# Side-chain replacements in a nanobody against endoribonuclease YbeY

The starting design is a nanobody (VHH) with no reliably modelled position on its target, the bacterial endoribonuclease YbeY. All structures and binding effects here are computed, and experiments could show otherwise.

Target sequence: MKVNIFNQSDYASVDKKRINSLIRKVVKGEGFQLANLNIVITDNNYLKKLNKMFFKKNRPTNVISFNMDEVCEIYVSRDKVKDTKDLYYYIIHGLLHIIGYDHRNKEEVKIMENKCLKYLEYIK

Starting nanobody sequence: QVQLQESGGGLVQAGGSLRLSCAASGTIGIFNTMGWYRQAPGKEREFVAAITFSGVARYADSVKGRFTISRDNAKNTVYLQMNSLKPEDTAVYYCAVLPLGRRSGGSKEYWGQGTQVTVSS

This is the structural model for those sequences.
């Protein structure tokens, strides 16, 4: 599994080693196979335009995920990140979407939230 | 300071093919998203296709299966292969690029001048 983390924002507190460890924990915990993952940390303006360009309506404005066979991408906005816990939450959320979780109904929302919180506790 | 130059437009009979190219020059970086939009007379500009720096592509439903977007990152060039063209594909096709900005200005989209595609019956 190859993970690339690109900080294209002014947020200085990006610990790439910790993010990589978190991603590997989630992938292993879910029994998912992932060849290549690109994580781009950017801003709400970029995500808004990317979302408009790609017509993805079902995702939070702070995270956009693309799942293509051999390469997956997660775009995370730093603009709503108050601390590193917020950043990790958004990364986990995007990764769970790639794995196949969604939040279309109350049960899916609860499952998604519980898994995000579970994996967030790992990083502490 | 990004300039976009579209090429490859023209007149083609229905069922035919065209390949559009758009070369980007200036400071765009490597983490950009490129795309194509079109505008028919009297209509609003509409999304056609887009592609991320790593090759994730998305298409409008009206062109899916007929159009293919691709890119050459070494040349900062995006292509639109248009097959099985229909009269309703007639429009000015615009290239767009969204460079991934740093903190000092955020991301700004840039647009080309457009290239005419005309599909006759």
């Amino acid at each position: 599994m190859k993970v690339n983390i690109f900080n294209q924002s002014d947020y200085a507190s990006v610990d790439k080693k910790r993010i990589n460890s978190l991603i590997r924990k989630v992938v292993k915990g879910e029994g998912f196979q992932l060849a290549n993952l690109n994580i781009v940390i950017t801003d709400n303006n970029y995500l808004k335009k990317l979302n408009k360009m790609f017509f993805k309506k079902n995702r939070p404005t702070n995270v956009i995920s693309f799942n293509m066979d051999e390469v997956c991408e997660i775009y995370v906005s730093r603009d709503k990140v108050k601390d590193t816990k917020d950043l990790y939450y958004y990364i986990i959320h995007g990764l769970l979407h790639i794995i196949g979780y969604d939040h279309r109904n109350k049960e899916e929302v609860k499952i998604m939230e519980n898994k995000c919180l579970k994996y967030l506790e790992y990083i502490k | 300071q990004v300039q976009l130059q579209e090429s490859g437009g023209g007149l083609v009979q229905a069922g035919g093919s065209l390949r559009l190219s758009c070369a980007a020059s200036g400071t765009i970086g490597i983490f950009n998203t490129m795309g194509w939009y079109r505008q028919a007379p009297g209509k609003e500009r509409e999304f056609v296709a887009a592609i991320t720096f790593s090759g994730v592509a998305r298409y409008a439903d009206s062109v899916k299966g007929r159009f293919t977007i691709s890119r050459d990152n070494a040349k900062n060039t995006v292509y639109l292969q248009m097959n099985s063209l229909k009269p309703e594909d007639t429009a000015v096709y615009y290239c767009a690029v969204l460079p991934l900005g740093r903190r000092s200005g955020g991301s700004k989209e840039y647009w080309g001048q457009g290239t005419q595609v005309t599909v006759s019956s």

Numbering runs sequentially along each chain, not by an antibody scheme. Each design is built on and compared with the reference, the best design up to that point.

## 1. Position 56

Changing valine 56 to tyrosine in CDR2 is predicted to boost binding greatly. The nanobody now takes a defined position, with its new ring against target Phe54, Phe66 and Met68. A broad aromatic side chain probably covers this hydrophobic patch better than the small valine can. This design becomes the reference.

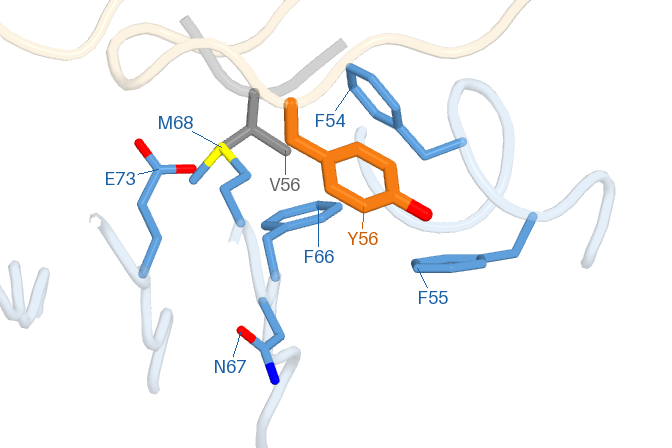
Valine 56 to tyrosine near target Phe54, Phe66 and Met68, with the old side chain gray, the new one orange and target residues blue. These views use one predicted model apiece and draw its polar contacts as dashes; a bond that most other predictions lack is treated as absent in the text.

## 2. Position 56

With tyrosine 56 changed to isoleucine, predicted affinity decreases sharply. Isoleucine keeps target Phe66 and Met68 and reaches Glu73, but loses Phe54, while binder Phe31 gives up its backbone hydrogen bond to target Tyr46. Hydrophobicity alone seems insufficient here, and tyrosine stays.

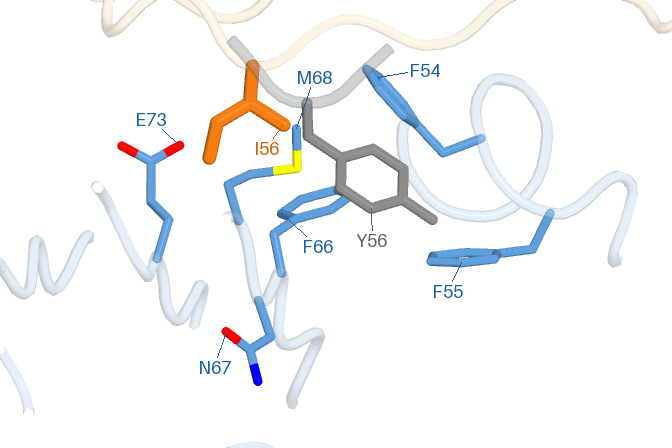
Tyrosine 56 to isoleucine near target Phe54, Phe66, Met68 and Glu73.

## 3. Positions 56 and 58

Combining tyrosine 56 to isoleucine with arginine 58 to lysine is predicted to diminish binding. Isoleucine again misses target Phe54. Lysine lacks arginine's hydrogen bond to the target Met53 backbone, but lies against Phe54 and Phe66 and no longer crowds the similarly charged target Lys56. This may explain the smaller loss than with isoleucine alone. Neither replacement is kept.

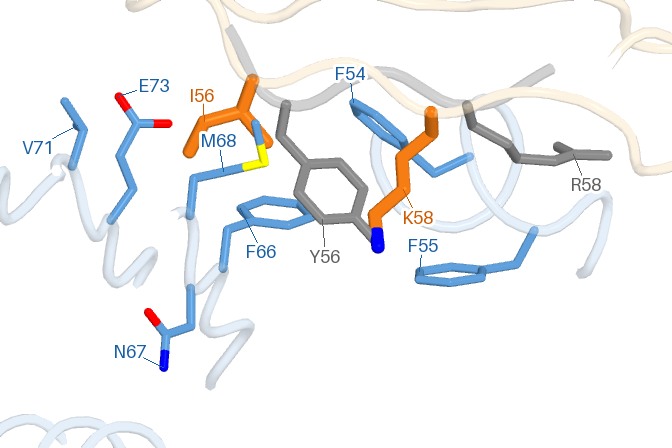
Tyrosine 56 to isoleucine and arginine 58 to lysine, with target Phe54, Phe66 and Met68.

## 4. Position 53

Replacing phenylalanine 53 with proline in CDR2 leaves predicted affinity about level. Both residues only graze target Glu73, so the ring apparently contributes little. Binder Phe31 and Thr33 lose hydrogen bonds to target Tyr46 without evident cost. The reference stands.

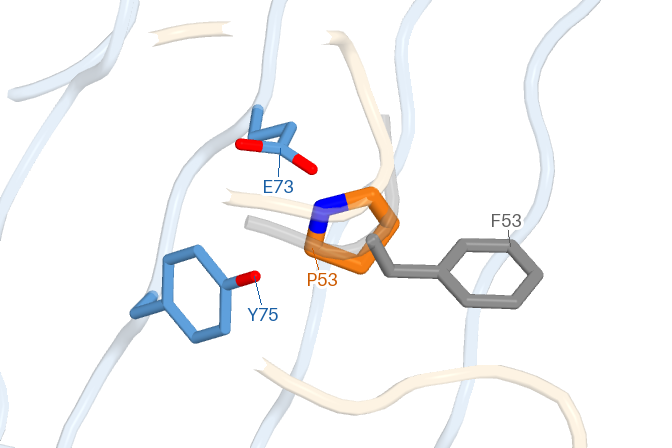
Phenylalanine 53 to proline beside target Glu73 and Tyr75.

## 5. Positions 52 and 108

Changing threonine 52 to tryptophan and lysine 108 to isoleucine is predicted to diminish binding severely, and no dependable placement remains. In the reference, binder Thr52 rests on target Phe54 and Phe66 and hydrogen-bonds to Glu73, whereas binder Lys108 merely brushes target Lys49. Crowding by tryptophan is the likelier cause, though untested alone. Both are dropped.

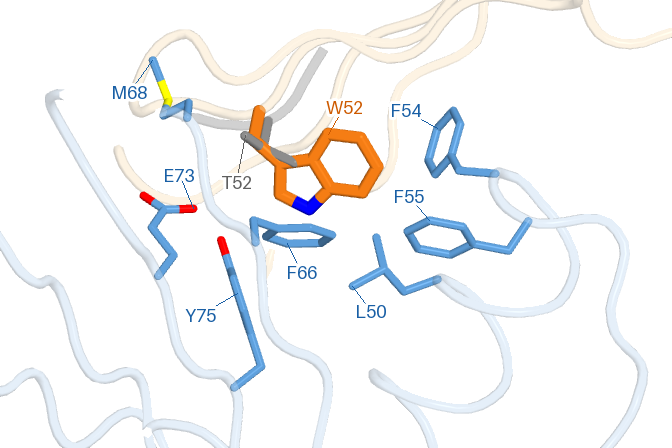
Threonine 52 to tryptophan near target Phe54, Phe66 and Glu73.

## 6. Position 101

Predicted affinity hardly moves on changing glycine 101 to tyrosine in CDR3. Like glycine, tyrosine makes only marginal contact with target Gln8, suggesting that the ring finds no surface to cover. Glycine is retained.

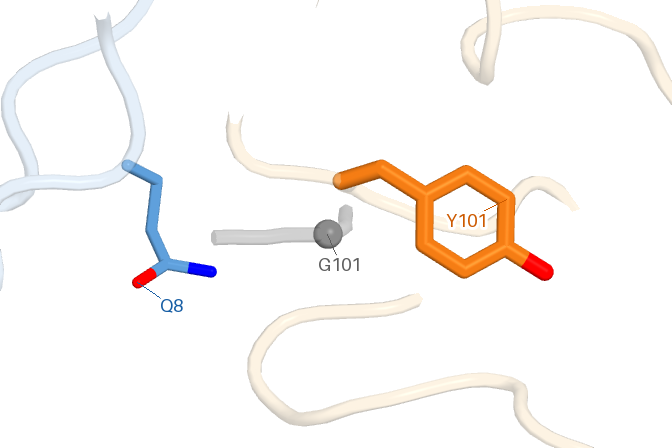
Glycine 101 to tyrosine beside target Gln8.

## 7. Positions 52 and 100

Together, threonine 52 to leucine and leucine 100 to phenylalanine are predicted to boost binding. Leucine gives up the hydrogen bond to target Glu73 but offers a wholly nonpolar side chain to Phe54 and Phe66. Phenylalanine adds target Val40 to existing contacts with Gln8, Thr42 and Tyr46. Binder Asp61 also gains a salt bridge to target Lys56, and binder Ser107 a hydrogen bond to target Asp43. Credit cannot be divided between the replacements, and both enter the reference.

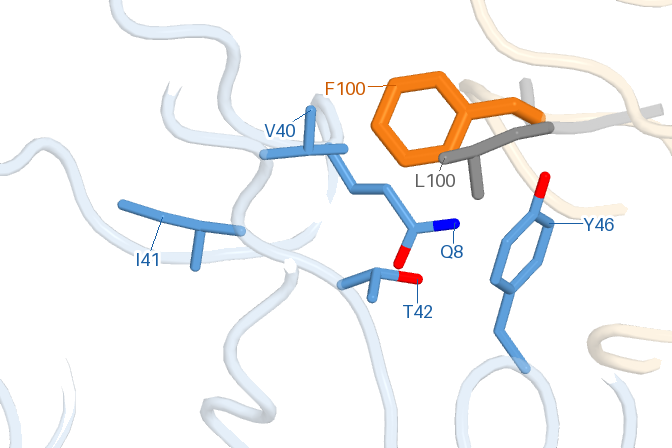
Leucine 100 to phenylalanine among target Gln8, Val40, Thr42 and Tyr46.

## 8. Position 30

Changing isoleucine 30 to tyrosine in CDR1 has little effect on predicted affinity. The contact with target Phe6 disappears, as does the salt bridge from binder Asp61, so neither looks essential. The reference is unchanged.

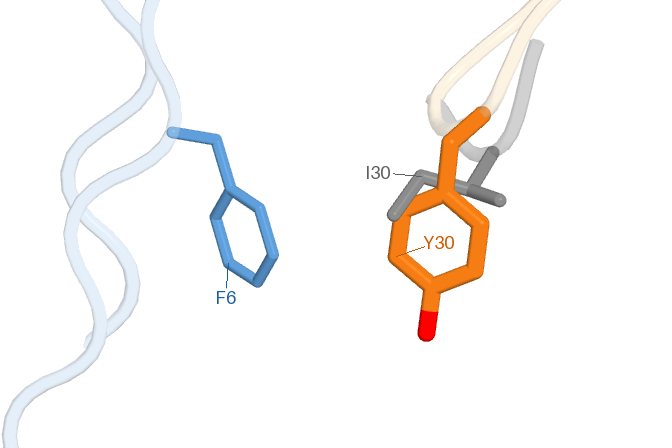
Isoleucine 30 to tyrosine near target Phe6.

## 9. Position 105

The replacement of glycine 105 with threonine in CDR3 is predicted to leave binding much the same. Neither residue touches the target consistently. Elsewhere, a new hydrogen bond from the binder Arg103 backbone to target Asp10 may offset lost bonds to target Asp43 and Lys56. Glycine stays.

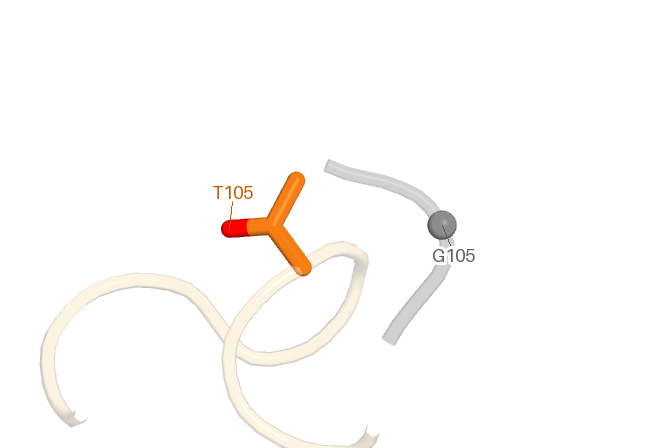
Glycine 105 to threonine, with the old binder overlaid on the new pose and no target residue near enough to draw.

## 10. Positions 58 and 98

Predicted affinity decreases steeply with arginine 58 to tyrosine plus leucine 98 to alanine, and the nanobody's position becomes uncertain. The reference arginine bonds to the target Met53 backbone and lies along Met53, Phe54 and Lys56, while the leucine covers target Tyr46 and Lys49. Tyrosine cannot copy arginine's flexible reach and alanine is very short, so either could be responsible. Neither is adopted.

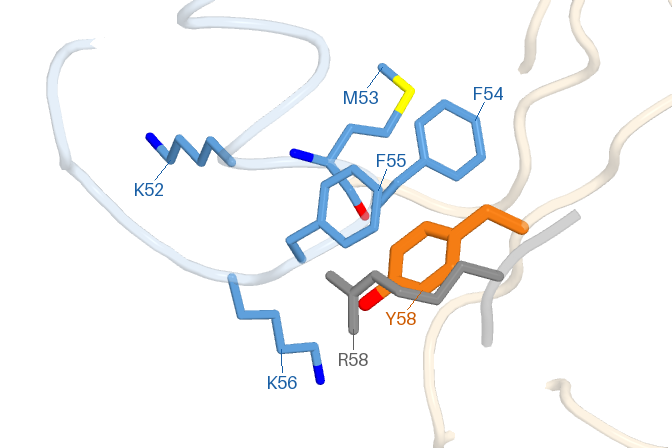
Arginine 58 to tyrosine near target Met53, Phe54 and Lys56.

## 11. Positions 52 and 107

Pairing leucine 52 to tyrosine with serine 107 to threonine is predicted to diminish binding greatly, leaving no trustworthy model of the complex. A large ring may not fit where leucine meets target Phe54 and Phe66. Threonine's extra methyl could also disturb a site where serine bonds to target Asp43 and, through its backbone, Asn45. The reference holds.

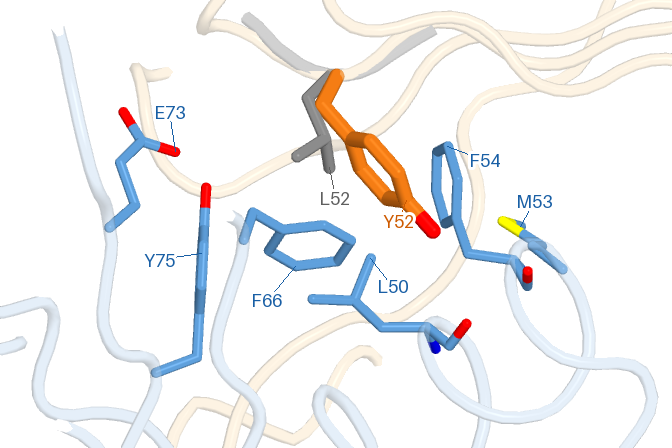
Leucine 52 to tyrosine, overlaid on the earlier pose near target Phe54 and Phe66.

## 12. Positions 31 and 56

When phenylalanine 31 to tryptophan accompanies tyrosine 56 to lysine, predicted affinity decreases. Tryptophan preserves contacts with target Phe6, Asn38, Val40 and Tyr46 and adds Glu73. Lysine reaches target Phe66 and Met68 but, like isoleucine, misses Phe54, making it the more probable cause. Both are discarded.

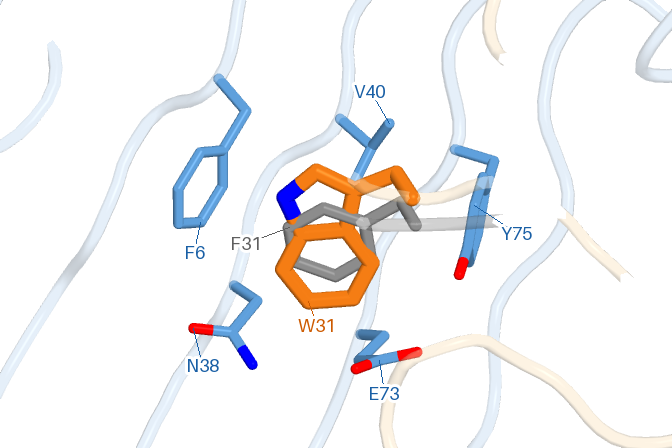
Phenylalanine 31 to tryptophan among target Phe6, Asn38, Val40 and Glu73.

## 13. Position 102

Changing arginine 102 to lysine in CDR3 makes no appreciable difference to predicted affinity. Arginine skims target Ser9, whereas lysine rests against Asp10. Either positive side chain seems acceptable beside this acidic loop residue, and arginine remains.

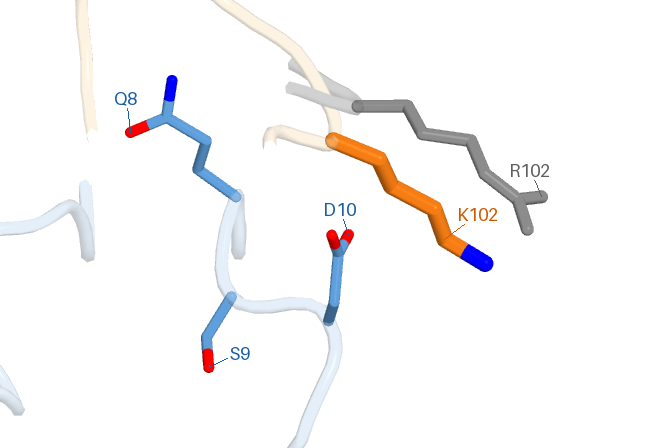
Arginine 102 to lysine beside target Ser9 and Asp10.

## 14. Positions 52 and 98

A large decrease in predicted affinity follows leucine 52 to tyrosine with leucine 98 to threonine. Again the nanobody cannot be placed with confidence. The result fits crowding at target Phe54 and Phe66, but the shorter, polar threonine may also cover target Tyr46 and Lys49 poorly. Both leucines stay.

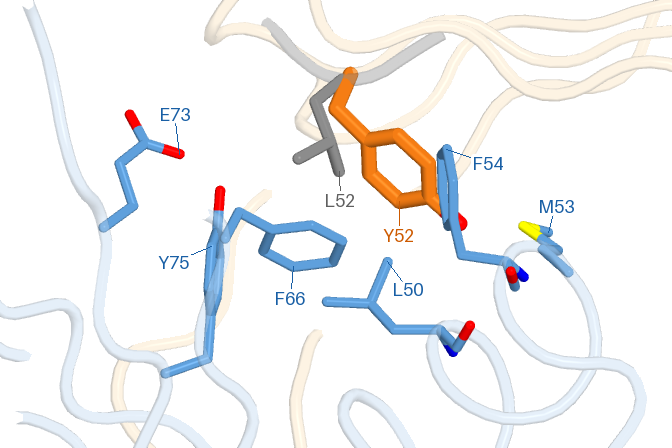
Leucine 52 to tyrosine, superimposed on the earlier pose beside target Leu50, Phe54 and Phe66.

## 15. Positions 101 and 107

Changing glycine 101 to tyrosine and serine 107 to leucine is predicted to diminish binding. Tyrosine keeps the backbone hydrogen bond to target Gln8, but leucine loses serine's contacts with target Asp43, Asn45 and Tyr46 and only grazes Lys49. Since this tyrosine is neutral in design 6, leucine is the likelier cause. Neither is retained.

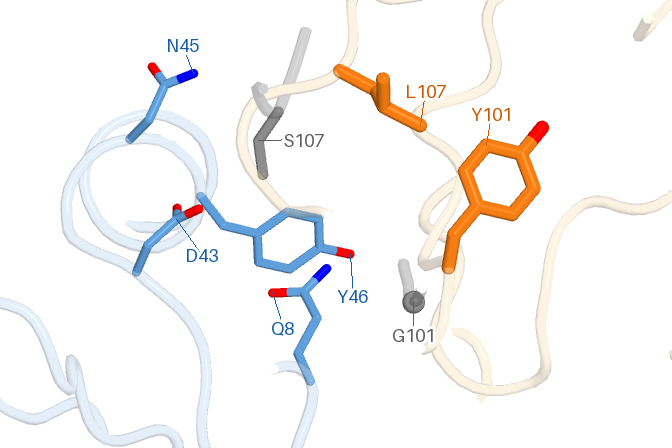
Serine 107 to leucine and glycine 101 to tyrosine, with target Gln8, Asp43, Asn45 and Tyr46.

## 16. Position 52

With leucine 52 changed to isoleucine, predicted affinity is essentially steady. Isoleucine keeps target Phe54 and Phe66 and also touches Met68, suggesting that either aliphatic shape fits at this size. The reference keeps leucine.

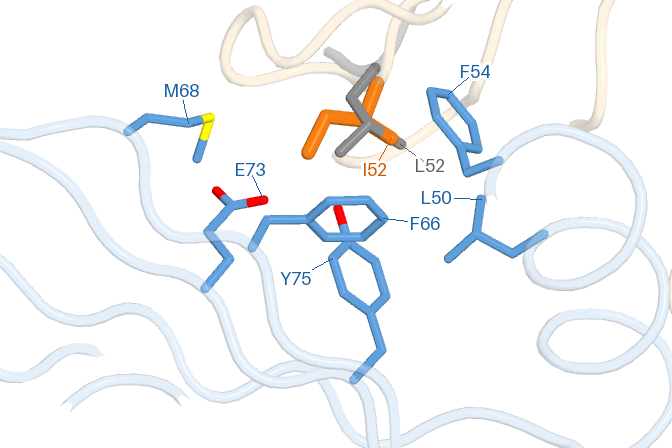
Leucine 52 to isoleucine near target Phe54, Phe66 and Met68.

## 17. Positions 58 and 107

Introducing arginine 58 to valine alongside serine 107 to leucine is predicted to diminish binding substantially. Valine touches only target Phe54, forfeiting the bond to the Met53 backbone. Leucine lies against target Tyr46 and gains a backbone bond to Lys49, but loses those to Asp43 and Asn45. The fall exceeds that in design 15, hinting that both replacements contribute. Both are set aside.

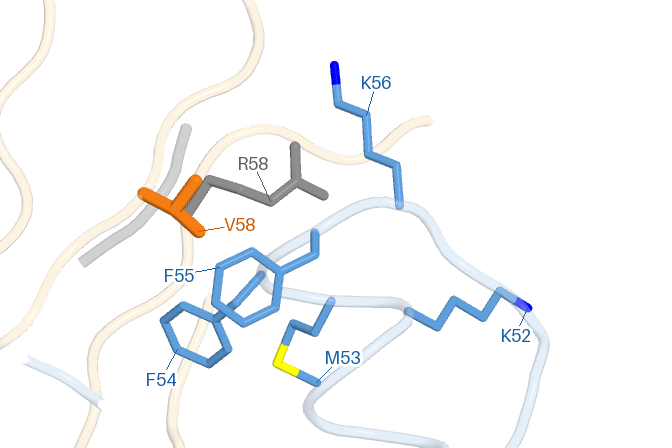
Arginine 58 to valine near target Met53, Phe54 and Lys56.

## 18. Positions 99 and 100

Predicted affinity increases with proline 99 to valine and phenylalanine 100 to leucine. Valine, like proline, scarcely meets target Tyr46, while the restored leucine keeps Val40, Thr42 and Tyr46 and exchanges Gln8 for Phe6. Further along CDR3, binder Ser104 and the Gly105 backbone gain hydrogen bonds to target Asp79, and the binder Gly106 backbone gains one to target Asp43. Removing proline's constraint may let the loop settle, although neither replacement is tested alone. Both are carried forward.

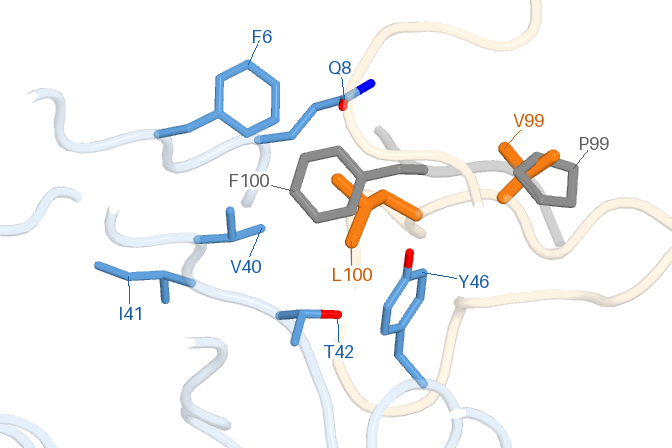
Phenylalanine 100 to leucine and proline 99 to valine, with target Phe6, Val40, Thr42 and Tyr46.

## The final design

Design 18 is the best overall, with a confidently modelled interface and far higher predicted affinity than the start. It differs from the starting nanobody at Leu52, Tyr56 and Val99.

Final nanobody sequence: QVQLQESGGGLVQAGGSLRLSCAASGTIGIFNTMGWYRQAPGKEREFVAAILFSGYARYADSVKGRFTISRDNAKNTVYLQMNSLKPEDTAVYYCAVLVLGRRSGGSKEYWGQGTQVTVSS

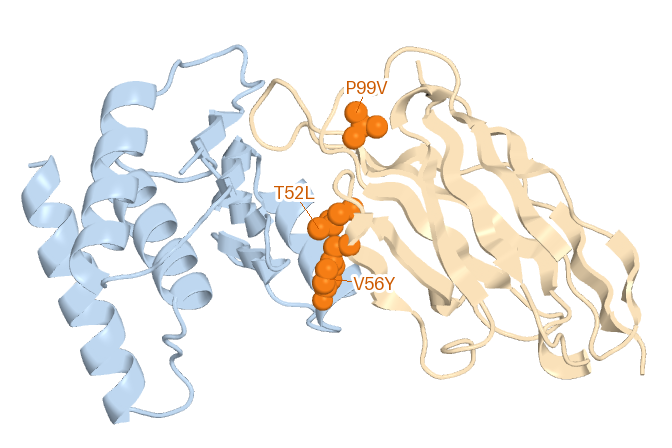
The final complex, with the target pale blue, the binder pale orange and side chains differing from the start as orange spheres.

## What the predictions favor

The target's hydrophobic patch of Phe54, Phe66 and Met68 is best served by tyrosine at binder position 56 and leucine or isoleucine at 52. Beside them, a long basic side chain at 58 is favored, with arginine bonding to the target Met53 backbone.

Binder Phe31, Leu98 and Leu100 supply nonpolar cover for the surface spanning target Phe6, Val40 and Tyr46. Small CDR3 residues, notably Ser104 and Ser107, hydrogen-bond to target Asp79 and Asp43, and valine at 99 may help the loop reach them. Binder positions 30, 53, 101, 102 and 105 tolerate the replacements tried.

The predictions argue against valine, isoleucine or lysine at binder position 56. Less certainly, since these occur only in paired replacements, they also disfavor large aromatics at 52, shorter side chains at 98, valine or tyrosine at 58, and added bulk at 107.